Researcher: The starting design is an 82-residue minibinder: QSFYSKMSPANKRKLKRIMRQLYQRARREAAAAGGEADADAVFDRLRELVEENIGAELGLDFDDNDYEDLAFVYAQIVEELQ

Its target is a DUF1643 domain-containing protein from Gammaproteobacteria: MTKSAEISECGKYRYQLKRQWNNGNNFVLFIGLNPSIADAEIDDPTLTRCIGFAKRENFDGLIMVNLFAYRATDPNQLVGEKDYLVGSLTDERIKDVLTEVNAVVVCWGNDGSYLGRDKEVLELLKNHVKDKPIYCLDKNKSGQPKHPLYASGEKDWIEYI

Here is the predicted structure of the unmutated complex.
Amino acid sequence: MTKSAEISECGKYRYQLKRQWNNGNNFVLFIGLNPSIADAEIDDPTLTRCIGFAKRENFDGLIMVNLFAYRATDPNQLVGEKDYLVGSLTDERIKDVLTEVNAVVVCWGNDGSYLGRDKEVLELLKNHVKDKPIYCLDKNKSGQPKHPLYASGEKDWIEYI
Amino acid sequence: QSFYSKMSPANKRKLKRIMRQLYQRARREAAAAGGEADADAVFDRLRELVEENIGAELGLDFDDNDYEDLAFVYAQIVEELQ
Repeated sequence: MTKSAEISECGKYRYQLKRQWNNGNNFVLFIGLNPSIADAEIDDPTLTRCIGFAKRENFDGLIMVNLFAYRATDPNQLVGEKDYLVGSLTDERIKDVLTEVNAVVVCWGNDGSYLGRDKEVLELLKNHVKDKPIYCLDKNKSGQPKHPLYASGEKDWIEYI
Repeated sequence: QSFYSKMSPANKRKLKRIMRQLYQRARREAAAAGGEADADAVFDRLRELVEENIGAELGLDFDDNDYEDLAFVYAQIVEELQ
């Protein structure tokens, strides 16, 4: 397993995280709400679940980014000014990693609508993703894409946009 | 405001206690196939056990959106007990 993460010098932001378990270049991008404790060395349960989904679909690795780069284990701590929570490099890094993946899975849950971030990132995806599928694991009744820890391993991924 | 954040402190403590028990049960059941528990099997089983038990145990009526609000509690319990 090859592991890396881009964490800000101050430690408050994780802009991206990468895991690779096979040789090859078939990567999938997962877009969650905000990072928890996972870093270059440590996996958290959400990342472990995403690795399982990516392996099920025969990817060689994954990249994780988020609507907000601000690190918090409890989303109720995701309070403050929008730019502060998003992080200054977030949208640039999302654009950068889109060229490195063959598919995108959005999975930020019902809280993804907070501060309008879901719509901003969906617009970014529509403008920068041309020939790659954009999936979710399942849809909530709200229409938001389901969080990985609550998603069934038995369901096929659904085209999201 | 999430469903979890609106719960009383007593109900939050009871929720976490029950989820710890259900996680350990999910691990035992996933391991019963004669080896290390597959993480995906554990996550799927935990989700099922929570849906089957947590509302009745707390005397609360959970819907799909309410369970979604518990995803970070799932993460915390799994991290705690790994």

How does the binder sit?

Modeller: All structures and binding changes here are computed, not measured in a lab. The binder's helix 2 sets Asp40 and Asp44 against the target's Arg49, and Phe43 against the target's Pro45, Arg49 and Leu149. Helix 3 spans the target's Ile37, Pro45, Pro75 and Asn110, plus the loop carrying His147 and Tyr150. Each mutant is built on the best design so far, the baseline.

Researcher: Does serine 5 to glutamine improve predicted binding?

Modeller: No, it is neither better nor worse, so the baseline stays. This loop serine grazes the target's Asn76. The longer glutamine rests against it and hydrogen-bonds, apparently to little benefit.

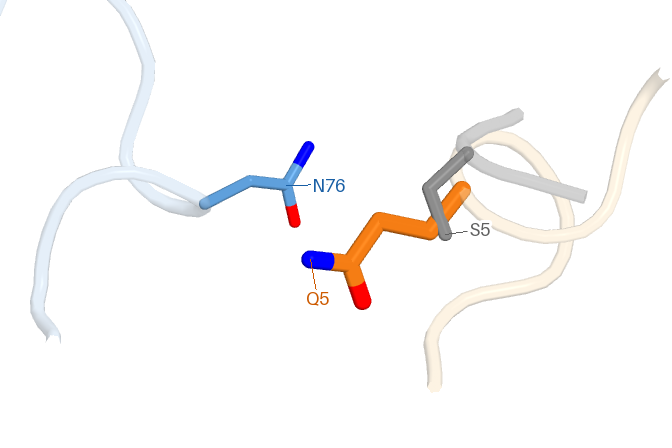
Serine 5 to glutamine beside the target's Asn76, with the old side chain gray, the new one orange and the target blue. Each close-up shows one of several predicted models, with close polar atoms joined by dashes; the text follows the consensus of the predictions, so the two can differ.

Researcher: Is lysine 16 to tyrosine, with tyrosine 74 to phenylalanine, an improvement over the baseline?

Modeller: Yes, a predicted improvement, and both carry forward. Position 16, on helix 1, has no lasting target contact either way. On helix 3, Phe74 keeps tyrosine's contact with the target's Tyr150 and adds Leu149, while binder Glu68 gains packing against target Asn110. Losing the hydroxyl may suit that hydrophobic patch, but neither mutation is tested alone.

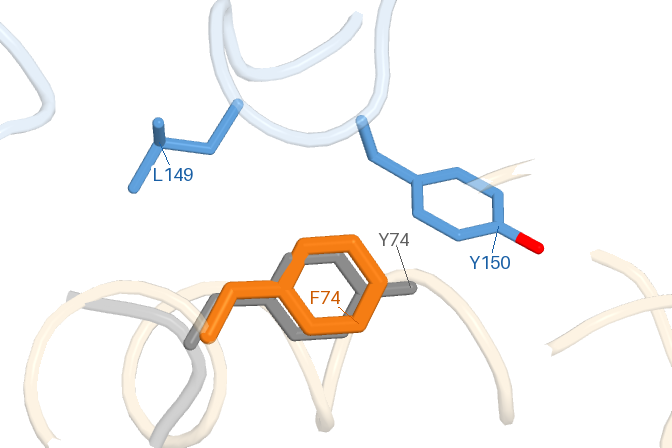
Tyrosine 74 to phenylalanine, with the target's Leu149 and Tyr150.

Researcher: Does combining tyrosine 67 to valine, phenylalanine 74 to tyrosine and glutamate 79 to glycine weaken binding?

Modeller: Yes, in the prediction it does, so the mutant is dropped. Positions 67 and 74 keep their partners, but glycine gives up glutamate's packing against the target's Ile37 and Pro45. Binder Glu68 also slips off target Asn110. The missing side chain at 79 is a plausible cause, though the others may contribute.

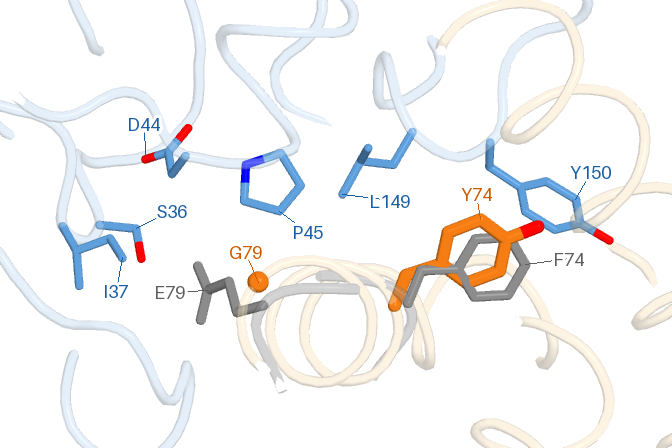
Phenylalanine 74 to tyrosine and glutamate 79 to glycine, with the target's Ile37, Pro45, Leu149 and Tyr150.

Researcher: Do serine 2 to histidine, aspartate 40 to asparagine and alanine 75 to serine improve binding?

Modeller: No, modelled binding is about the same, and the baseline stands. His2 loses a faint touch with the target's Asn76. Asn40 trades the salt bridge to target Arg49 for hydrogen bonding and packing, and Ser75 settles against target Pro45, which alanine only brushes. Gains and losses may cancel.

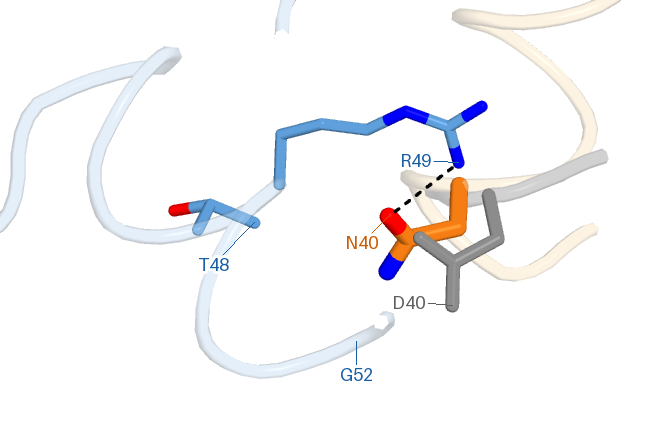
Aspartate 40 to asparagine, with the target's Thr48, Arg49 and Gly52.

Researcher: Is the mutant with aspartate 44 to glutamate, arginine 47 to lysine and alanine 75 to isoleucine better than the baseline?

Modeller: No, it is a large predicted step backward and is discarded. In the baseline, Asp44 pairs with the target's Arg49 and hydrogen-bonds to its Gly153 backbone, while Arg47 lies against target Tyr150 and Ser152. The mutant cannot be placed reliably, so its contacts are unknown. Glutamate may be too long, or isoleucine too bulky.

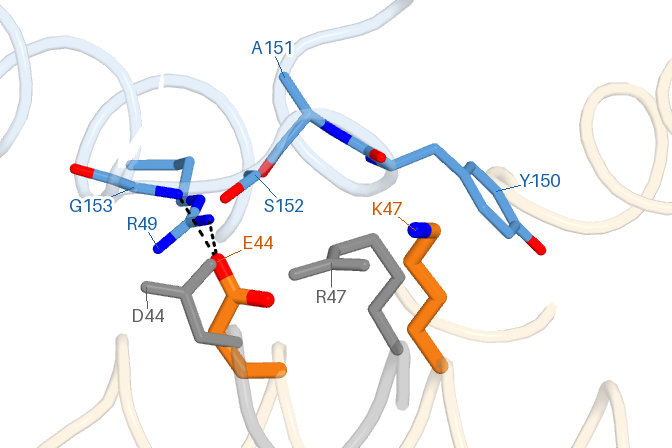
Aspartate 44 to glutamate and arginine 47 to lysine, with the target's Arg49, Tyr150, Ser152 and Gly153.

Researcher: Do aspartate 44 to glutamine, tyrosine 67 to phenylalanine and phenylalanine 72 to valine weaken binding?

Modeller: Yes, predicted binding is far worse, and none is kept. Again no trustworthy pose emerges. Glutamine removes the charge facing the target's Arg49, and valine removes the ring lying against its Asp74 and Pro75. Either could matter, but this mutant cannot separate the three mutations.

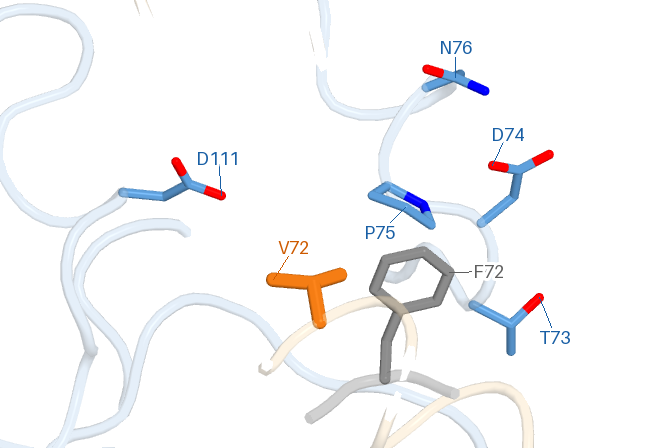
Phenylalanine 72 to valine, with the target's Asp74, Pro75 and Asn76.

Researcher: Does tyrosine 67 to asparagine represent an improvement?

Modeller: No, computed binding is neither better nor worse, so tyrosine stays. Ring packing against the target's Tyr150 gives way to a backbone hydrogen bond, suggesting the binder can spare this ring.

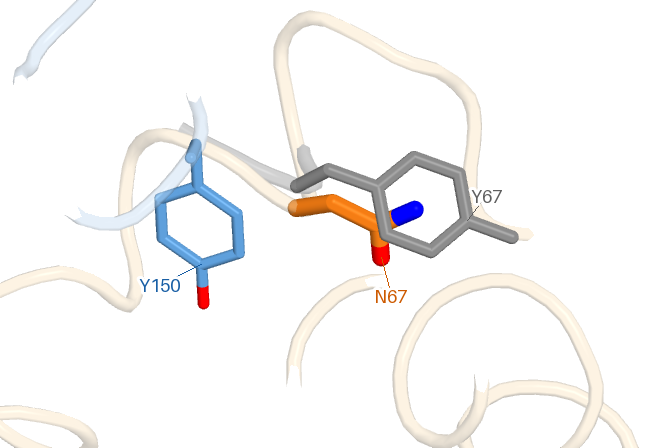
Tyrosine 67 to asparagine, with the target's Tyr150.

Researcher: Is aspartate 64 to asparagine, with glutamate 68 to tryptophan, an advance on the baseline?

Modeller: No, it is a predicted step backward and is set aside. Position 64 only skims the target either way. Glu68 lies against the target's Asn110, Asn140 and His147, hydrogen-bonding to the His147 backbone. Tryptophan still touches His147, but loses that bond and swaps the asparagines for the target's Leu33, Pro75 and Asp111. Bulk probably cannot replace the polar fit.

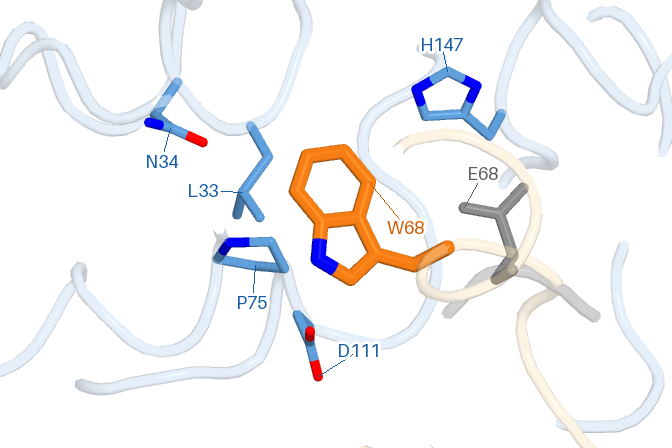
Glutamate 68 to tryptophan, with the old binder laid onto the new pose, near the target's Leu33, Pro75, Asp111 and His147.

Researcher: Does tyrosine 67 to phenylalanine alone weaken binding?

Modeller: No, predicted binding looks unaffected, and the baseline is unchanged. Both rings rest against the target's Tyr150, so the hydroxyl seems dispensable. The earlier collapse involving this mutation therefore more likely comes from position 44, position 72 or the combination.

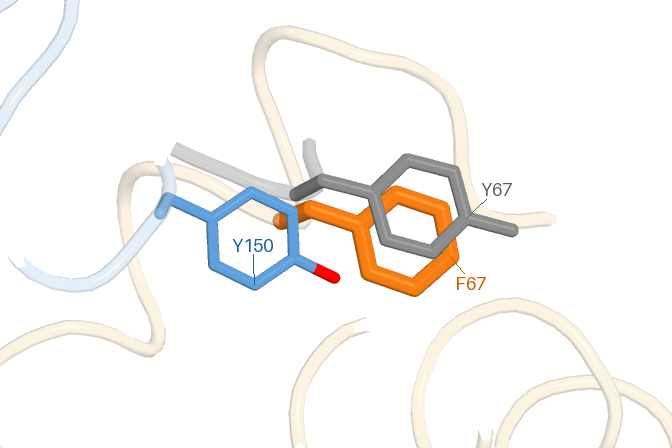
Tyrosine 67 to phenylalanine, with the target's Tyr150.

Researcher: Do asparagine 65 to arginine, glutamate 68 to lysine and phenylalanine 72 to asparagine improve binding?

Modeller: No, they give a severe predicted regression and are dropped. There is no dependable pose to inspect. The original residues hydrogen-bond to the target's Asn110 and His147 backbone and cover its Pro75. Reversing a charge, adding another and removing a ring may disrupt that whole stretch of helix 3's interface.

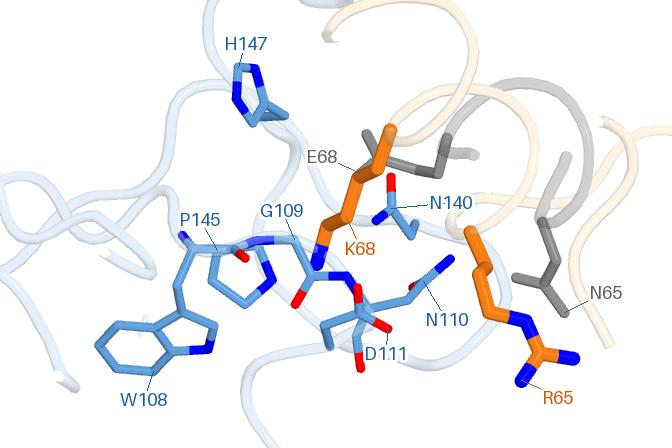
Glutamate 68 to lysine and asparagine 65 to arginine, laid onto the earlier design's pose, near the target's Asn110, Asn140 and His147.

Researcher: Is the mutant with aspartate 40 to asparagine, alanine 75 to serine and glutamate 79 to methionine better than the baseline?

Modeller: Yes, it is expected to bind better, and it becomes the baseline. Asn40 hydrogen-bonds to the target's Arg49 and Thr48 backbone, and Ser75 meets target Pro45, although some packing against the target's Leu149 and Tyr150 is lost. Met79 touches the target's Ile37 and Pro45 as glutamate does, but an uncharged, greasy chain may suit them better. The other two mutations make no difference alongside histidine 2, which points to methionine without isolating it.

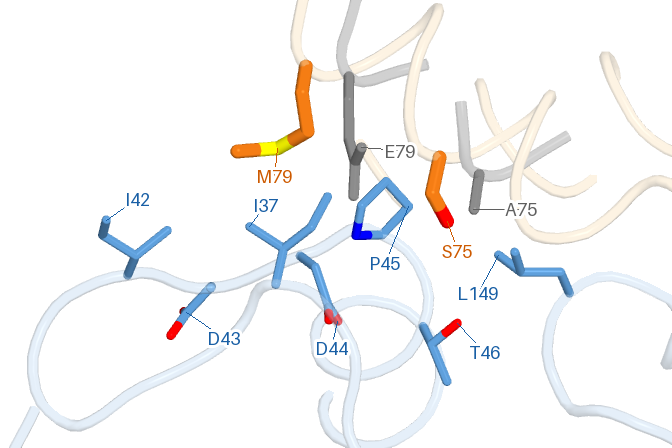
Glutamate 79 to methionine and alanine 75 to serine, with the target's Ile37, Asp44, Pro45 and Leu149.

Researcher: Does phenylalanine 43 to leucine weaken binding?

Modeller: No, it strengthens predicted binding and is carried forward. Both side chains sit against the target's Pro45, Thr48 and Arg49, so their partners do not explain the gain. The smaller leucine may let helix 2 seat better: binder Asn40 now reaches target Gly52 while giving up some other contacts, and binder Arg47 reaches target Leu149.

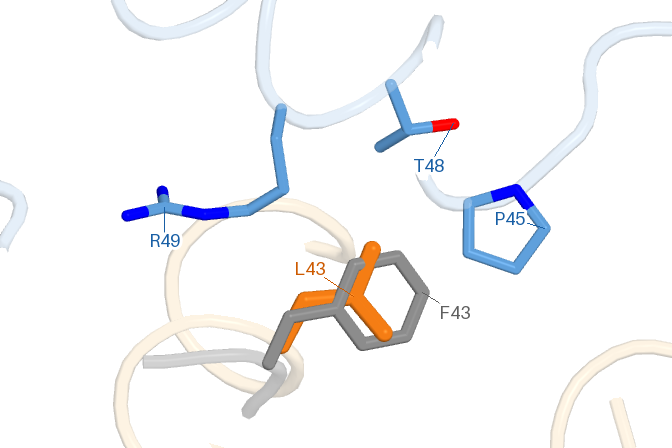
Phenylalanine 43 to leucine, with the target's Pro45, Thr48 and Arg49.

Researcher: Does arginine 47 to alanine, with tyrosine 67 to isoleucine, represent an improvement?

Modeller: No, modelled binding is level, so neither is kept. Arg47 runs along the target's Leu149 to Ser152 and hydrogen-bonds to its Ala151 backbone, whereas alanine touches only Tyr150. Arginine also sits near the target's Arg49, so relief from repulsion might offset those losses. Ile67 preserves tyrosine's contacts.

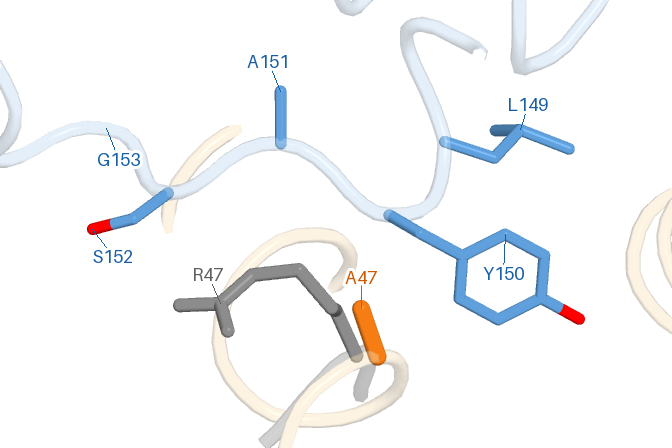
Arginine 47 to alanine, with the target's Leu149 through Gly153.

Researcher: Is aspartate 64 to glutamate an improvement over the baseline?

Modeller: No, it is predicted to be on par, and aspartate stays. In this baseline, Asp64 touches the target's Asn140, hydrogen-bonds to its Lys141 backbone and forms a salt bridge with its Lys146. Glutamate keeps all of that with a little extra packing, so either length seems to fit.

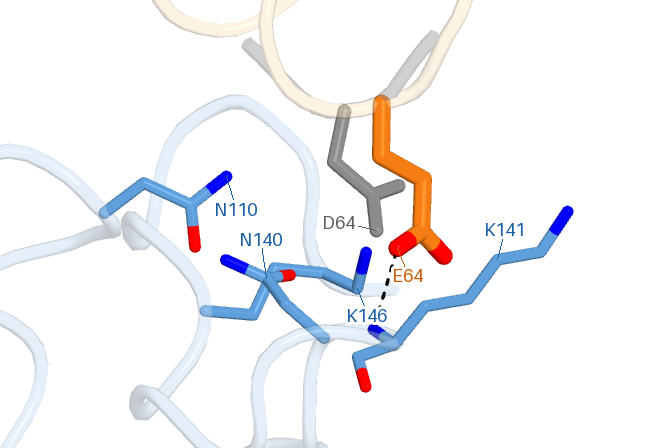
Aspartate 64 to glutamate, with the target's Asn140, Lys141 and Lys146.

Researcher: Do asparagine 40 to glutamate, leucine 43 to glutamate and arginine 47 to valine weaken binding?

Modeller: Yes, predicted binding falls sharply, and the mutant is discarded. Glu40 loses the hydrogen bond to the target's Arg49, Glu43 puts a charge against target Pro45, and Val47 retains only target Tyr150. Binder Asp44 also loses its bond to target Gly153. Neither new acid pairs with Arg49, so burying an unpaired charge may be part of the cost.

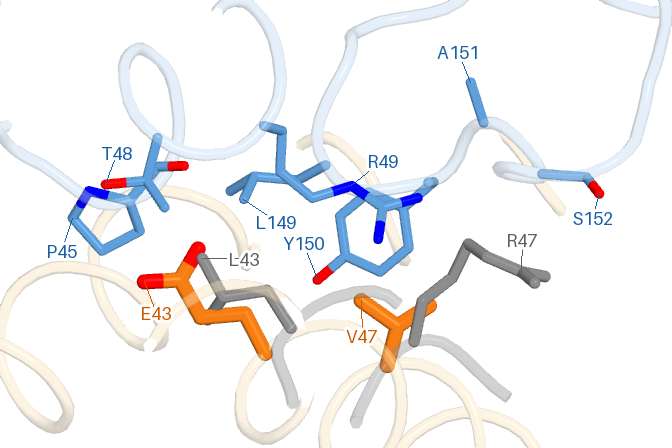
Arginine 47 to valine and leucine 43 to glutamate, with the target's Pro45, Thr48, Arg49 and Tyr150.

Researcher: Which design is best overall?

Modeller: The one carrying Tyr16, Asn40, Leu43, Phe74, Ser75 and Met79, which has a confidently modelled interface and is predicted to bind far better than the start: QSFYSKMSPANKRKLYRIMRQLYQRARREAAAAGGEADANAVLDRLRELVEENIGAELGLDFDDNDYEDLAFVFSQIVMELQ

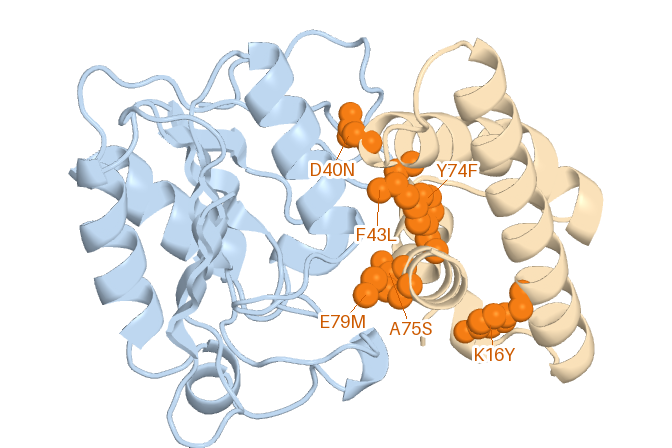
The final complex, with the target pale blue, the binder pale orange and side chains that differ from the start as orange spheres.

Researcher: What does this target want from a binder?

Modeller: The predictions favor hydrophobic side chains around the target's Ile37, Pro45 and Leu149. Leucine at binder position 43 is the clearest case, while Met79 and Phe74 appear in improved combinations. They also favor keeping the binder's Asp44 against target Arg49 and Gly153, its Glu68 against the target's His147 backbone, and its Phe72 over target Pro75, although that evidence comes from combined mutations.

Elsewhere the binder has more freedom: position 64 accepts either acid, 67 tolerates several side chains, 40 accommodates aspartate or asparagine, and 75 alanine or serine. The predictions argue against replacing Asp44 even conservatively, putting tryptophan or lysine at 68, shrinking 72, stripping 79 to glycine, or crowding glutamates into 40 and 43.